The target was mouse alpha-tocopherol transfer protein-like (Ttpal): MSEESDSLRTSPSVASLSENELPLPPPDPPGYVCSLTEDLVTKAREELQEKPEWRLRDVQALRDMVRKEYPYLSTSLDDAFLLRFLRARKFDYDRALQLLVNYHGCRRSWPEVFSNLRPSALKDVLNSGFLTVLPHTDPRGCHVLCIRPDRWIPSNYPITENIRAVYLTLEKLIQSEETQVNGIVILADYKGVSLSKASHFGPFIAKKVIGILQDGFPIRIKAVHIVNEPRIFKGIFAIIKPFLKEKIANRFFLHGSDLNSLHTNLPRNILPKEYGGTAGELDTASWNAVLLASEEDFVKEFCQPMPACDNLLGQPLLPEGLISDAQCDDSMRAMKSQLYSCY

The starting binder was this nanobody, numbered sequentially along its chain: QVQLQESGGGLVQPGGSLRLSCAASGFTFSSYEMSWVRQAPGEGREWVSSISSSGSTIYYADSVKGRFTIARDNVKNTLYLLMDSLKSDDTAVYYCARGYDEESWYGMDVWGQGTQVTVSS

Co-folded model of the target and the binder:
Amino acid sequence: MSEESDSLRTSPSVASLSENELPLPPPDPPGYVCSLTEDLVTKAREELQEKPEWRLRDVQALRDMVRKEYPYLSTSLDDAFLLRFLRARKFDYDRALQLLVNYHGCRRSWPEVFSNLRPSALKDVLNSGFLTVLPHTDPRGCHVLCIRPDRWIPSNYPITENIRAVYLTLEKLIQSEETQVNGIVILADYKGVSLSKASHFGPFIAKKVIGILQDGFPIRIKAVHIVNEPRIFKGIFAIIKPFLKEKIANRFFLHGSDLNSLHTNLPRNILPKEYGGTAGELDTASWNAVLLASEEDFVKEFCQPMPACDNLLGQPLLPEGLISDAQCDDSMRAMKSQLYSCY
Amino acid sequence: QVQLQESGGGLVQPGGSLRLSCAASGFTFSSYEMSWVRQAPGEGREWVSSISSSGSTIYYADSVKGRFTIARDNVKNTLYLLMDSLKSDDTAVYYCARGYDEESWYGMDVWGQGTQVTVSS
């Protein structure tokens, strides 16, 4: 157990379980080898409280907490996987554990989005060009996730397919350690979005999507840049704003049709011509190819049948699928009680 | 009152050097990323360089890489831009801008009034 200031925060155990009562563990994970450059190691230390000399001890501490407090949770215990959650919560063990539990809880509670989540199941949305990742990172090393709602025709496929493509892309991006440290930036082009199209993203769906991004997914979103927003966008934003934490709401930048404001944040040399940049035309095929090449990894990780106990975890304890950081301890006790009842 | 005040602009010959300063007040300077942004006559604003709150991470636009040096002094609450090998294309108003702290955002919420740099051809 780490004895640094972050490690002084350990979750109290409601009940102690013997390791002999756990399901057979997966094979030992491969040893972690850090791929961060020296500059990124420095950035991770300063921004995330990641100390290379204690990194593997911190990962082991989180693993031990998962085994003790959630022994029947179906999750990877690999060093690289757990490290994502530590980085997303600045090596706060309690908050990283809560994020890990929420990550799985969200997936169980929203099968319309997370069931059978693999690239080949999403070819309609991938071919529409609704979503892509720009080929160049910004100056801070952030990938730019470009979202274009105008490319979506609601009669071709439901809005949940767009949401599935977003989370599929985020899962691929978070595999990169550079992305875990640097985060991502979203560029959302609202050109042509009508009230009719926007009505598909109502308060129920908005609450789920935003809640997962804030409290159930181990990624750092540094900014959301909105361009070409119609006059009705204030109404669209009003639907999502109640679900945003105050500090997250400050991450939304509305540029309108004046791309000079965008260019002070995202330099023109990384932007396609469609957004006043010099990096050529917008390319959606290259990212689609990256996702499709990862098909087998997604099937292995996310398309396995869910154990019966995990199904019980995802149903009655998580009506909205998420628990805020401020309410963690009370919700964790209720969730642990339900997990133990599966035995 | 949060304020940024640039100084050190002026007229310089091509190939010359210039040092810009930006005095910050009214906020905890050492908690924020700081940036230089420039605007040439008749053009939009162009990001030039950024420096992390501690000074450990530095970013440059391709157009100035190798010629400009950004620095900060967290004791004096001052941001610097050392400009070498100046070209006529560097003629612009240079703005100091406050970025985000490490917990918030990639955006610039406070701007100085700017200082004119003119490189005569």

Every structure and every effect on binding described here was computed, not measured.

## Variant 1: positions 59 and 108

Let's begin with Tyr59→Ile and Met108→Lys. The binder's Tyr59, in CDR2, hydrogen-bonded to target Lys43 and lay against Pro139 and Arg140, while its Met108, in CDR3, grazed target Thr264.

Set against the starting design, our first reference, this variant was a weaker predicted binder. It could not be placed reliably. Losing the tyrosine's contacts may have hurt, but the lysine could also have contributed.

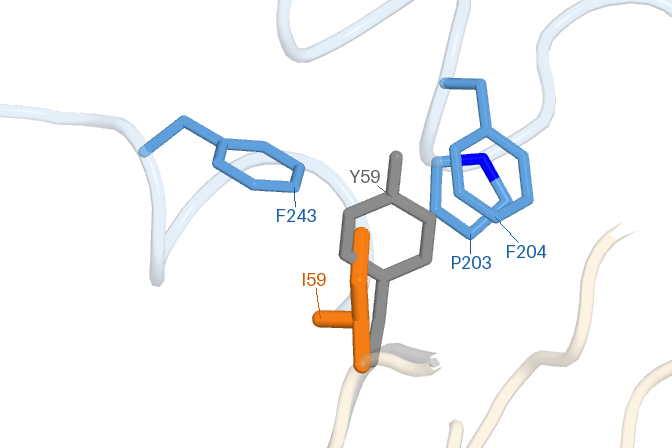
Tyr59→Ile with target Pro203, Phe204 and Phe243, the old binder laid onto the new pose (old side chain gray, new orange, target residues blue). In every panel, a dashed line is a polar contact in that particular model; the text goes by what most predictions agree on, which may be fewer bonds.

## Variant 2: positions 104 and 105

Next came Ser104→Thr and Trp105→Tyr in CDR3. The serine brushed target Lys222 and Arg251, and the tryptophan rested on Lys222.

This pair was predicted to bind slightly more tightly, and became the reference. Thr104 only skimmed Lys222, but Tyr105 hydrogen-bonded to target Glu47 and engaged Arg140 through packing and a backbone hydrogen bond. A smaller ring bearing a hydroxyl plausibly suited this charged surface, though neither change was tested alone.

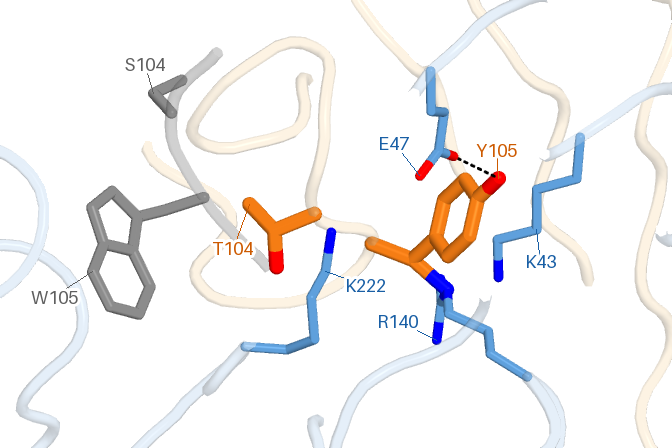
Trp105→Tyr and Ser104→Thr with target Lys43, Glu47, Arg140 and Lys222, the old binder overlaid on the new pose.

## Variant 3: position 102

Glu102→Thr replaced a CDR3 acid that had no lasting contact with the target.

The predicted bottom line was probably poorer binding, so the reference stayed. Thr102 grazed target Arg251; elsewhere, binder Trp47 gained packing against target Pro267, and binder Ser54 lost its hydrogen bond to target Glu46. Removing negative charge near a basic patch may have been the cost.

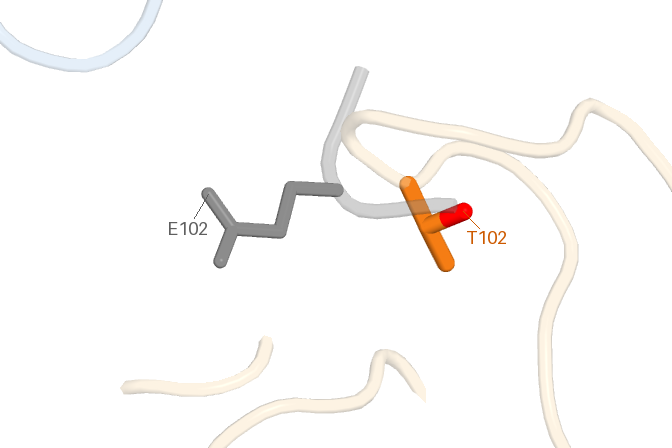
Glu102→Thr, with no target residue close enough to draw.

## Variant 4: positions 103 and 104

Now consider Glu103→Gln with Thr104→Asp. Glu103 formed salt bridges with target Lys90, Lys247 and Arg251, plus a backbone hydrogen bond to Lys222, which Thr104 lightly touched.

The modelled outcome was a greatly destabilized complex with no dependable pose, and both changes were dropped. Glutamine cannot form salt bridges, which seems the likeliest explanation. The new acid next door either failed to compensate or added to the damage.

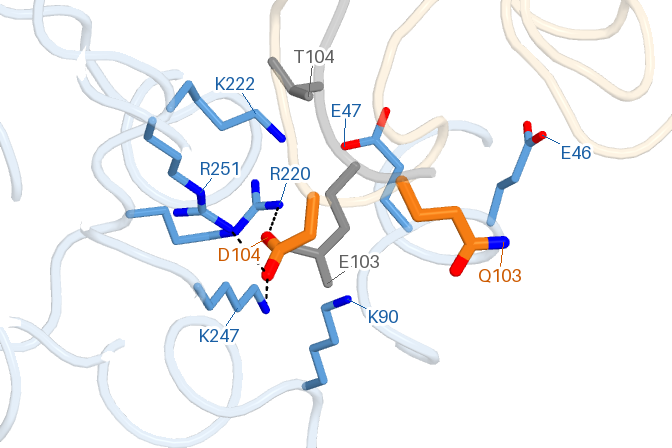
Glu103→Gln and Thr104→Asp with target Glu46, Glu47, Lys90, Arg220, Lys222, Lys247 and Arg251.

## Variant 5: positions 104, 108 and 110

This variant combined Thr104→Ser, Met108→Phe and Val110→Tyr. Thr104 skimmed target Lys222, Met108 leaned on target Thr264, and Val110 had no regular partner.

The predicted complex was tighter than the reference's, and all three changes were kept. Ser104 brushed Lys222 and Arg251, Phe108 retained Thr264, and Tyr110 remained unengaged. Binder Tyr100 and Tyr105 gained packing against target Phe253 and Lys222, respectively, suggesting that the changes together seated CDR3 better.

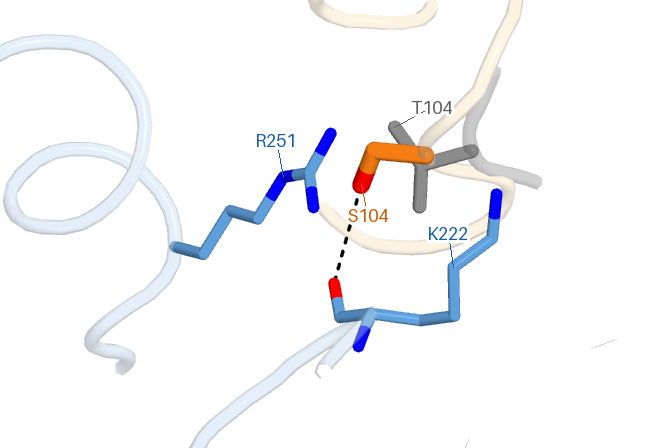
Thr104→Ser with target Lys222 and Arg251.

## Variant 6: position 56

Over in CDR2, Ser56→Gly removed a side chain that hydrogen-bonded to target Glu46.

The computed affinity roughly equalled that of the reference, which stood. Gly56 just reached target Thr42 and Glu46, but binder Ser52 picked up a hydrogen bond to Glu46. Neighboring hydroxyls could apparently cover for one another.

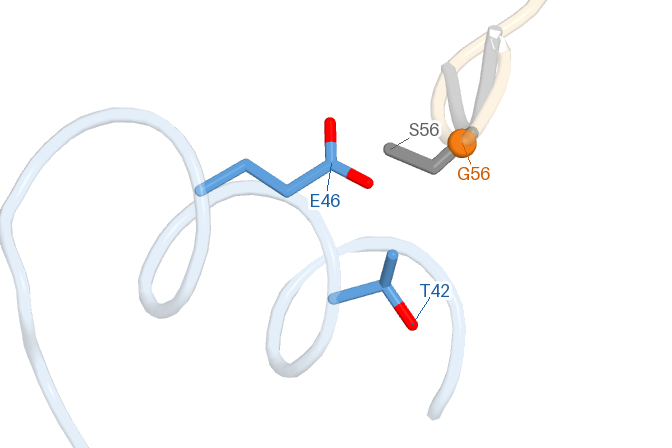
Ser56→Gly with target Thr42 and Glu46.

## Variant 7: positions 99, 108 and 110

Here Gly99→Val accompanied two reversions, Phe108→Met and Tyr110→Val. Of these CDR3 residues, only Phe108 steadily contacted the target, at Thr264.

Compared with the reference, this was a far weaker predicted binder, and it was discarded. No trustworthy pose emerged. A branched side chain in place of glycine may have distorted the loop's base, but we cannot separate that from the loss of the aromatics.

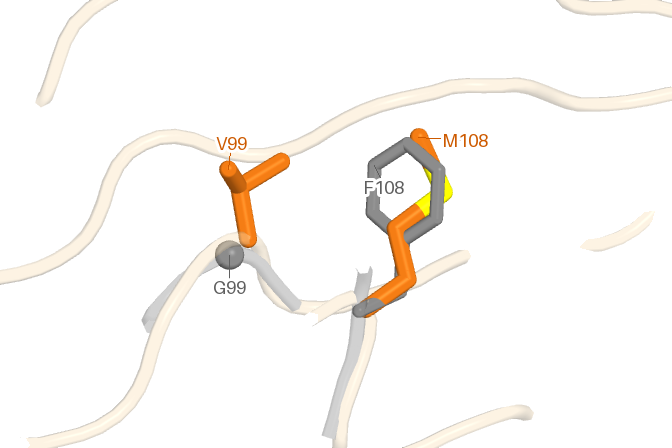
Phe108→Met and Gly99→Val, the old binder overlaid on the new pose, with no target residue near enough to draw.

## Variant 8: position 108

Phe108→Asn exchanged the ring lying against target Thr264 for a small amide.

This binder was predicted to hold the target much as the reference did, so phenylalanine stayed. Asn108 made only glancing contact with Thr264 and Asn265, while binder Tyr106 gained packing against target His225 and Phe253. That gain may have offset contacts lost by binder Arg45, Ser54 and Tyr105.

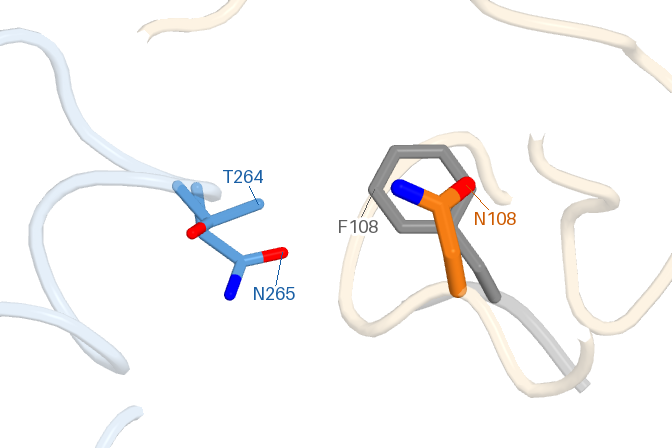
Phe108→Asn with target Thr264 and Asn265.

## Variant 9: positions 61 and 98

Ala61→Val lay in the framework and Arg98→Lys at the start of CDR3. Neither old residue consistently touched the target.

The upshot was slightly improved predicted binding, and this became the reference. The new residues made no steady contact either, though binder Ser52 and Thr57 gained hydrogen bonds to target Glu46. Any benefit was presumably indirect.

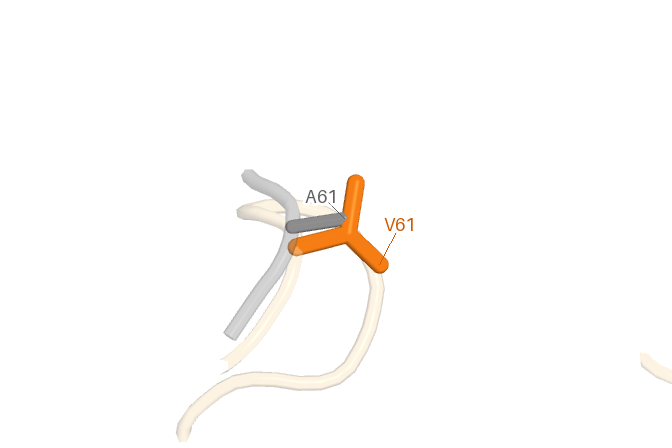
Ala61→Val, with no target residue close enough to show.

## Variant 10: position 102

Glu102→Asp shortened an acid that still lacked a stable target partner.

The change left the modelled complex about as stable as before and was not kept. Asp102 also found no partner, while nearby contacts shuffled: binder Tyr105, for example, moved its hydrogen bond from target Glu47 to Lys43. Beside the threonine result, this hinted that charge mattered more than length.

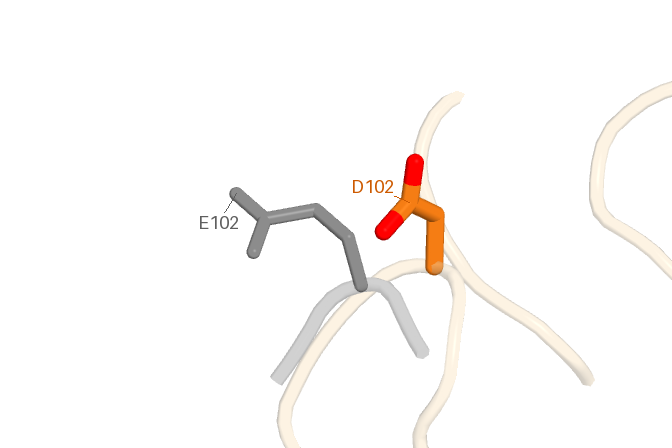
Glu102→Asp, with no target residue in drawing range.

## Variant 11: positions 102 and 104

Glu102→Asp then appeared with Ser104→Thr. In this reference, neither old residue held a lasting target contact.

The predicted complex was likely no different in strength, and the reference remained. Asp102 stayed unengaged, whereas Thr104 hydrogen-bonded to target Lys43, Glu47 and Lys222. Meanwhile, binder Ser52, Ser56 and Thr57 lost their hydrogen bonds to target Glu46, so one loop's gain may have cancelled another's loss.

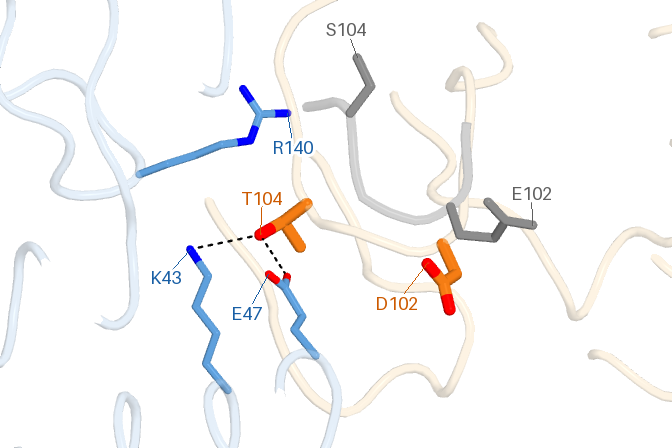
Ser104→Thr and Glu102→Asp with target Lys43, Glu47 and Arg140, the old binder overlaid on the new pose.

## Variant 12: positions 53, 56 and 57

Take Ser53→Arg, Ser56→Gly and Thr57→Ser, all in CDR2. Ser53 grazed target Glu46, and the other two hydrogen-bonded to it.

Their combined predicted affinity exceeded the reference's, and they were carried forward. Gly56 and Ser57 kept only faint contacts, but Arg53 lay along Glu46 and made backbone-mediated hydrogen bonds with it. Binder Tyr106 also gained contacts with target Arg140 and Asn265. A long, positive side chain plausibly suited this acidic helix, although no salt bridge appeared and arginine's share was not isolated.

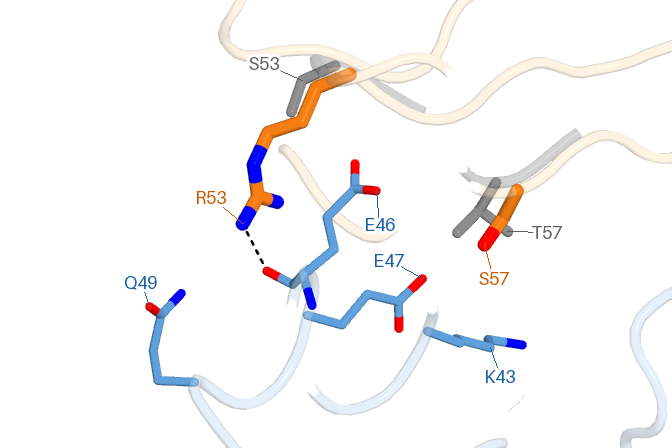
Ser53→Arg and Thr57→Ser with target Lys43, Glu46, Glu47 and Gln49.

## Variant 13: position 50

Ser50→Tyr changed a CDR2 residue that hydrogen-bonded to target Arg140.

Next to the reference, this variant was predicted to be a much weaker binder, and serine stayed. It had no convincing placement on the target. Several binder residues already converged on Arg140, so there was probably no room for another ring.

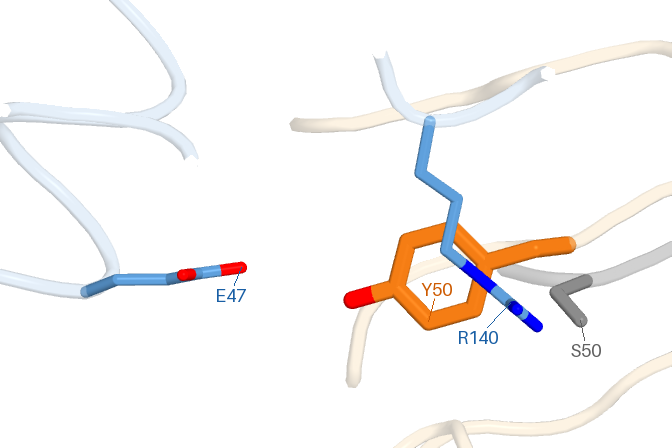
Ser50→Tyr with target Glu47 and Arg140.

## Variant 14: positions 53 and 57

Arg53→Trp came with Ser57→Thr. Arg53 packed against and hydrogen-bonded to target Glu46, while Ser57 brushed target Lys43 and Glu46.

The pair was expected to bind about as tightly as the reference, and was not adopted. Both new residues touched the target only lightly, but binder Gly56 gained a backbone hydrogen bond to Glu46 as Ser54 lost one. Such exchanges may explain why arginine was dispensable.

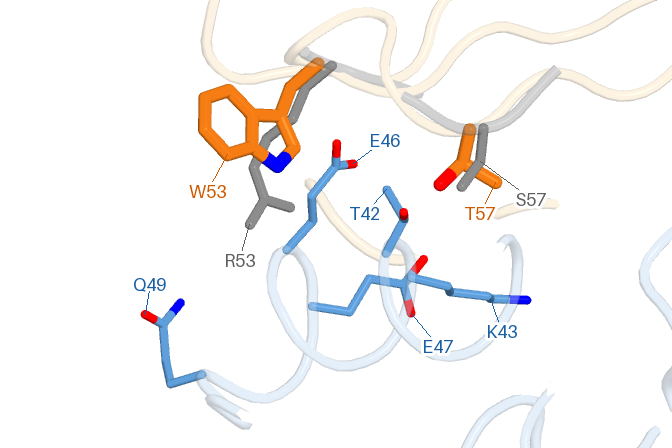
Arg53→Trp and Ser57→Thr with target Thr42, Lys43, Glu46, Glu47 and Gln49.

## Variant 15: positions 53 and 104

This time Arg53→Trp was paired with Ser104→Thr. The arginine held target Glu46, and the serine skimmed target Arg251.

On balance, predicted binding was essentially unaffected, so the reference stood. Trp53 hardly reached Glu46, and binder Ser52 and Ser54 lost their hydrogen bonds to it. However, Thr104 hydrogen-bonded to Arg251, and binder Glu102 formed salt bridges with target Lys90 and Lys247, perhaps evening things out.

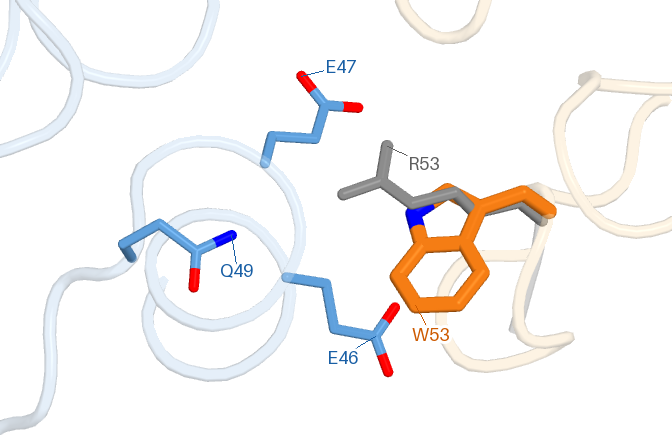
Arg53→Trp with target Glu46, Glu47 and Gln49.

## Variant 16: positions 50 and 104

Now take Ser50→Val with Ser104→Thr. Ser50 hydrogen-bonded to target Arg140, and Ser104 lightly touched target Arg251.

Together they sharply destabilized the modelled complex and were rejected. No reliable pose was found. Since Thr104 had been tolerated before, suspicion fell on valine. In this binder, where Glu33 also paired with Arg140, a nonpolar branch may have disrupted a polar network.

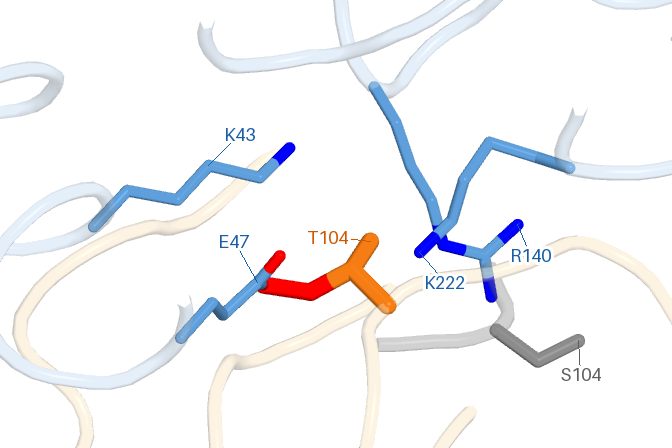
Ser104→Thr with target Lys43, Glu47, Arg140 and Lys222, the old binder overlaid on the new pose.

## Variant 17: positions 33 and 104

Glu33→Val, in CDR1, was combined with Ser104→Thr. Glu33 made a salt bridge with target Arg140, while Ser104 grazed target Arg251.

The resulting complex was predicted to be tighter, and this became the reference. Val33 had no steady partner, and binder Ser50 lost its hydrogen bond to Arg140. Yet Thr104 bonded to the backbone of target Lys222, while binder Tyr106 reached target Cys142 and binder Gly107 bonded to target Asn265. Burying an acid strips away its water, and perhaps the salt bridge never repaid that cost, though threonine may also have helped.

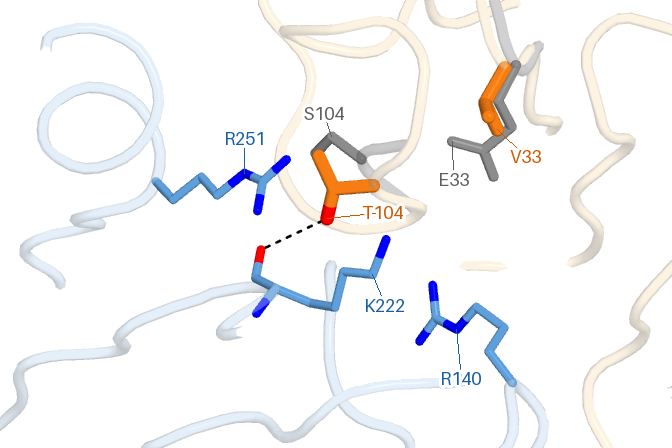
Ser104→Thr and Glu33→Val with target Arg140, Lys222 and Arg251.

## Variant 18: positions 101, 102 and 108

Asp101→Gln, Glu102→Trp and Phe108→Ala all altered CDR3. By now Asp101 and Glu102 formed salt bridges with target Arg251 and Lys247, respectively, and Phe108 rested on target Thr264.

The computed affinity trailed the reference's by a wide margin, and nothing was kept. The pose was too uncertain to read. Because position 108 had tolerated asparagine, losing the acids facing the basic patch seemed the likelier cause.

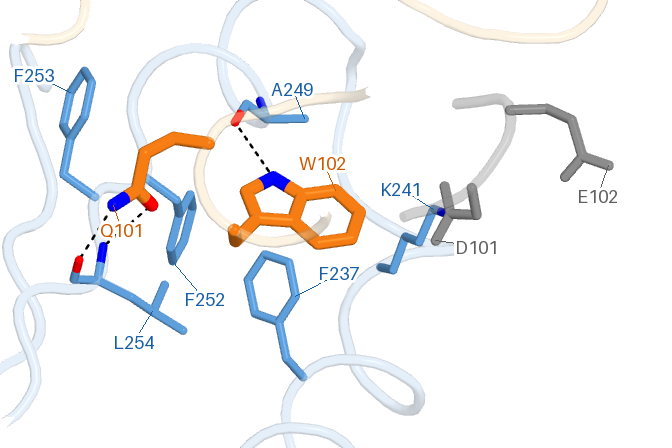
Glu102→Trp and Asp101→Gln with target Phe237, Lys241, Ala249, Phe252, Phe253 and Leu254, the old binder overlaid on the new pose.

## Variant 19: positions 33, 50 and 58

Consider Val33→Ala, Ser50→Val and Ile58→Thr. Ser50 now only brushed target Arg140, and the other two had no persistent contact.

Measured against the reference only in computation, this variant was a stronger binder, and all three changes were kept. Ala33 and Thr58 stayed unengaged, while Val50 packed against Arg140 and binder Tyr105 gained packing against target Lys43. Recall that Val50 had fared badly alongside Glu33. A small, neutral residue at 33 may have let it fit, although the contribution of Thr58 remained unknown.

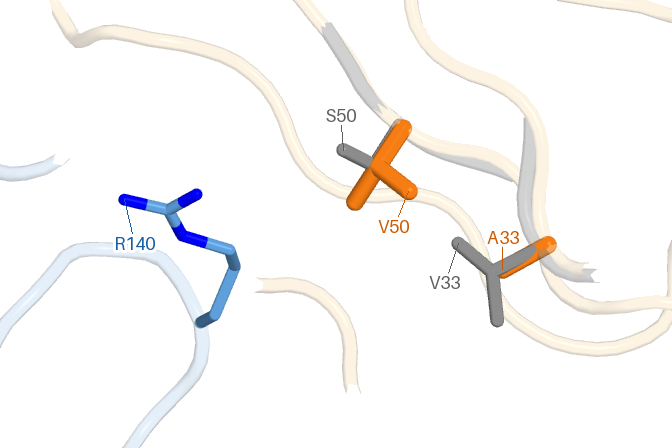
Ser50→Val and Val33→Ala with target Arg140.

## What the predictions favored

Variant 19 was the best design overall, with far better predicted binding than the start and a confidently modelled interface. Its sequence was: QVQLQESGGGLVQPGGSLRLSCAASGFTFSSYAMSWVRQAPGEGREWVSVISRSGGSTYYVDSVKGRFTIARDNVKNTLYLLMDSLKSDDTAVYYCAKGYDEETYYGFDYWGQGTQVTVSS

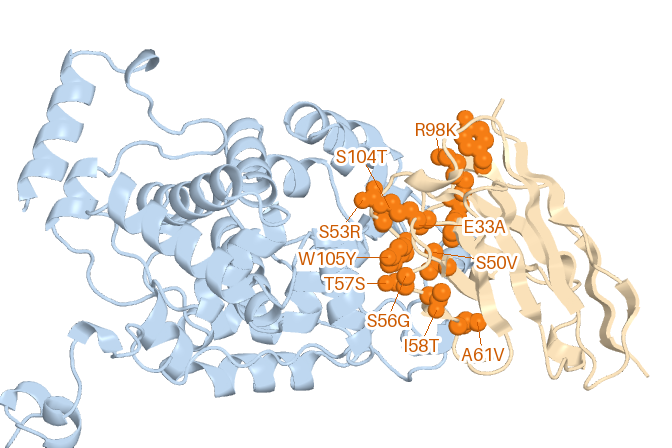
The whole final complex, with the target pale blue, the binder pale orange, and side chains that differ from the start as orange spheres.

So what did this target want? The predictions favored an acidic, aromatic CDR3. Binder Asp101 and Glu103 met the basic patch around target Lys90 and Arg251. Tyr100 lay on target Phe253, Tyr105 spanned target Lys43, Glu47 and Arg140, and Tyr106 hydrogen-bonded to target Asp138 while nestling among Cys142, Val185, Ala223 and Leu266.

Around target Arg140, they favored packing by binder Trp47, Tyr59 and Val50, with that valine accompanied by a small, neutral residue at 33. Hydrogen-bond donors in CDR2 suited target Glu46, and framework Arg45, Val61 and Asp62 met target Thr264, Pro267 and Asn269. Binder positions 53, 56 and 108 allowed some variety, and 104 accepted serine or threonine.

The predictions argued against a bulky ring at 50, or valine there alongside Glu33. Largely from combined changes, they also discouraged replacing Tyr59, enlarging Gly99, and removing the acids at 101 to 103.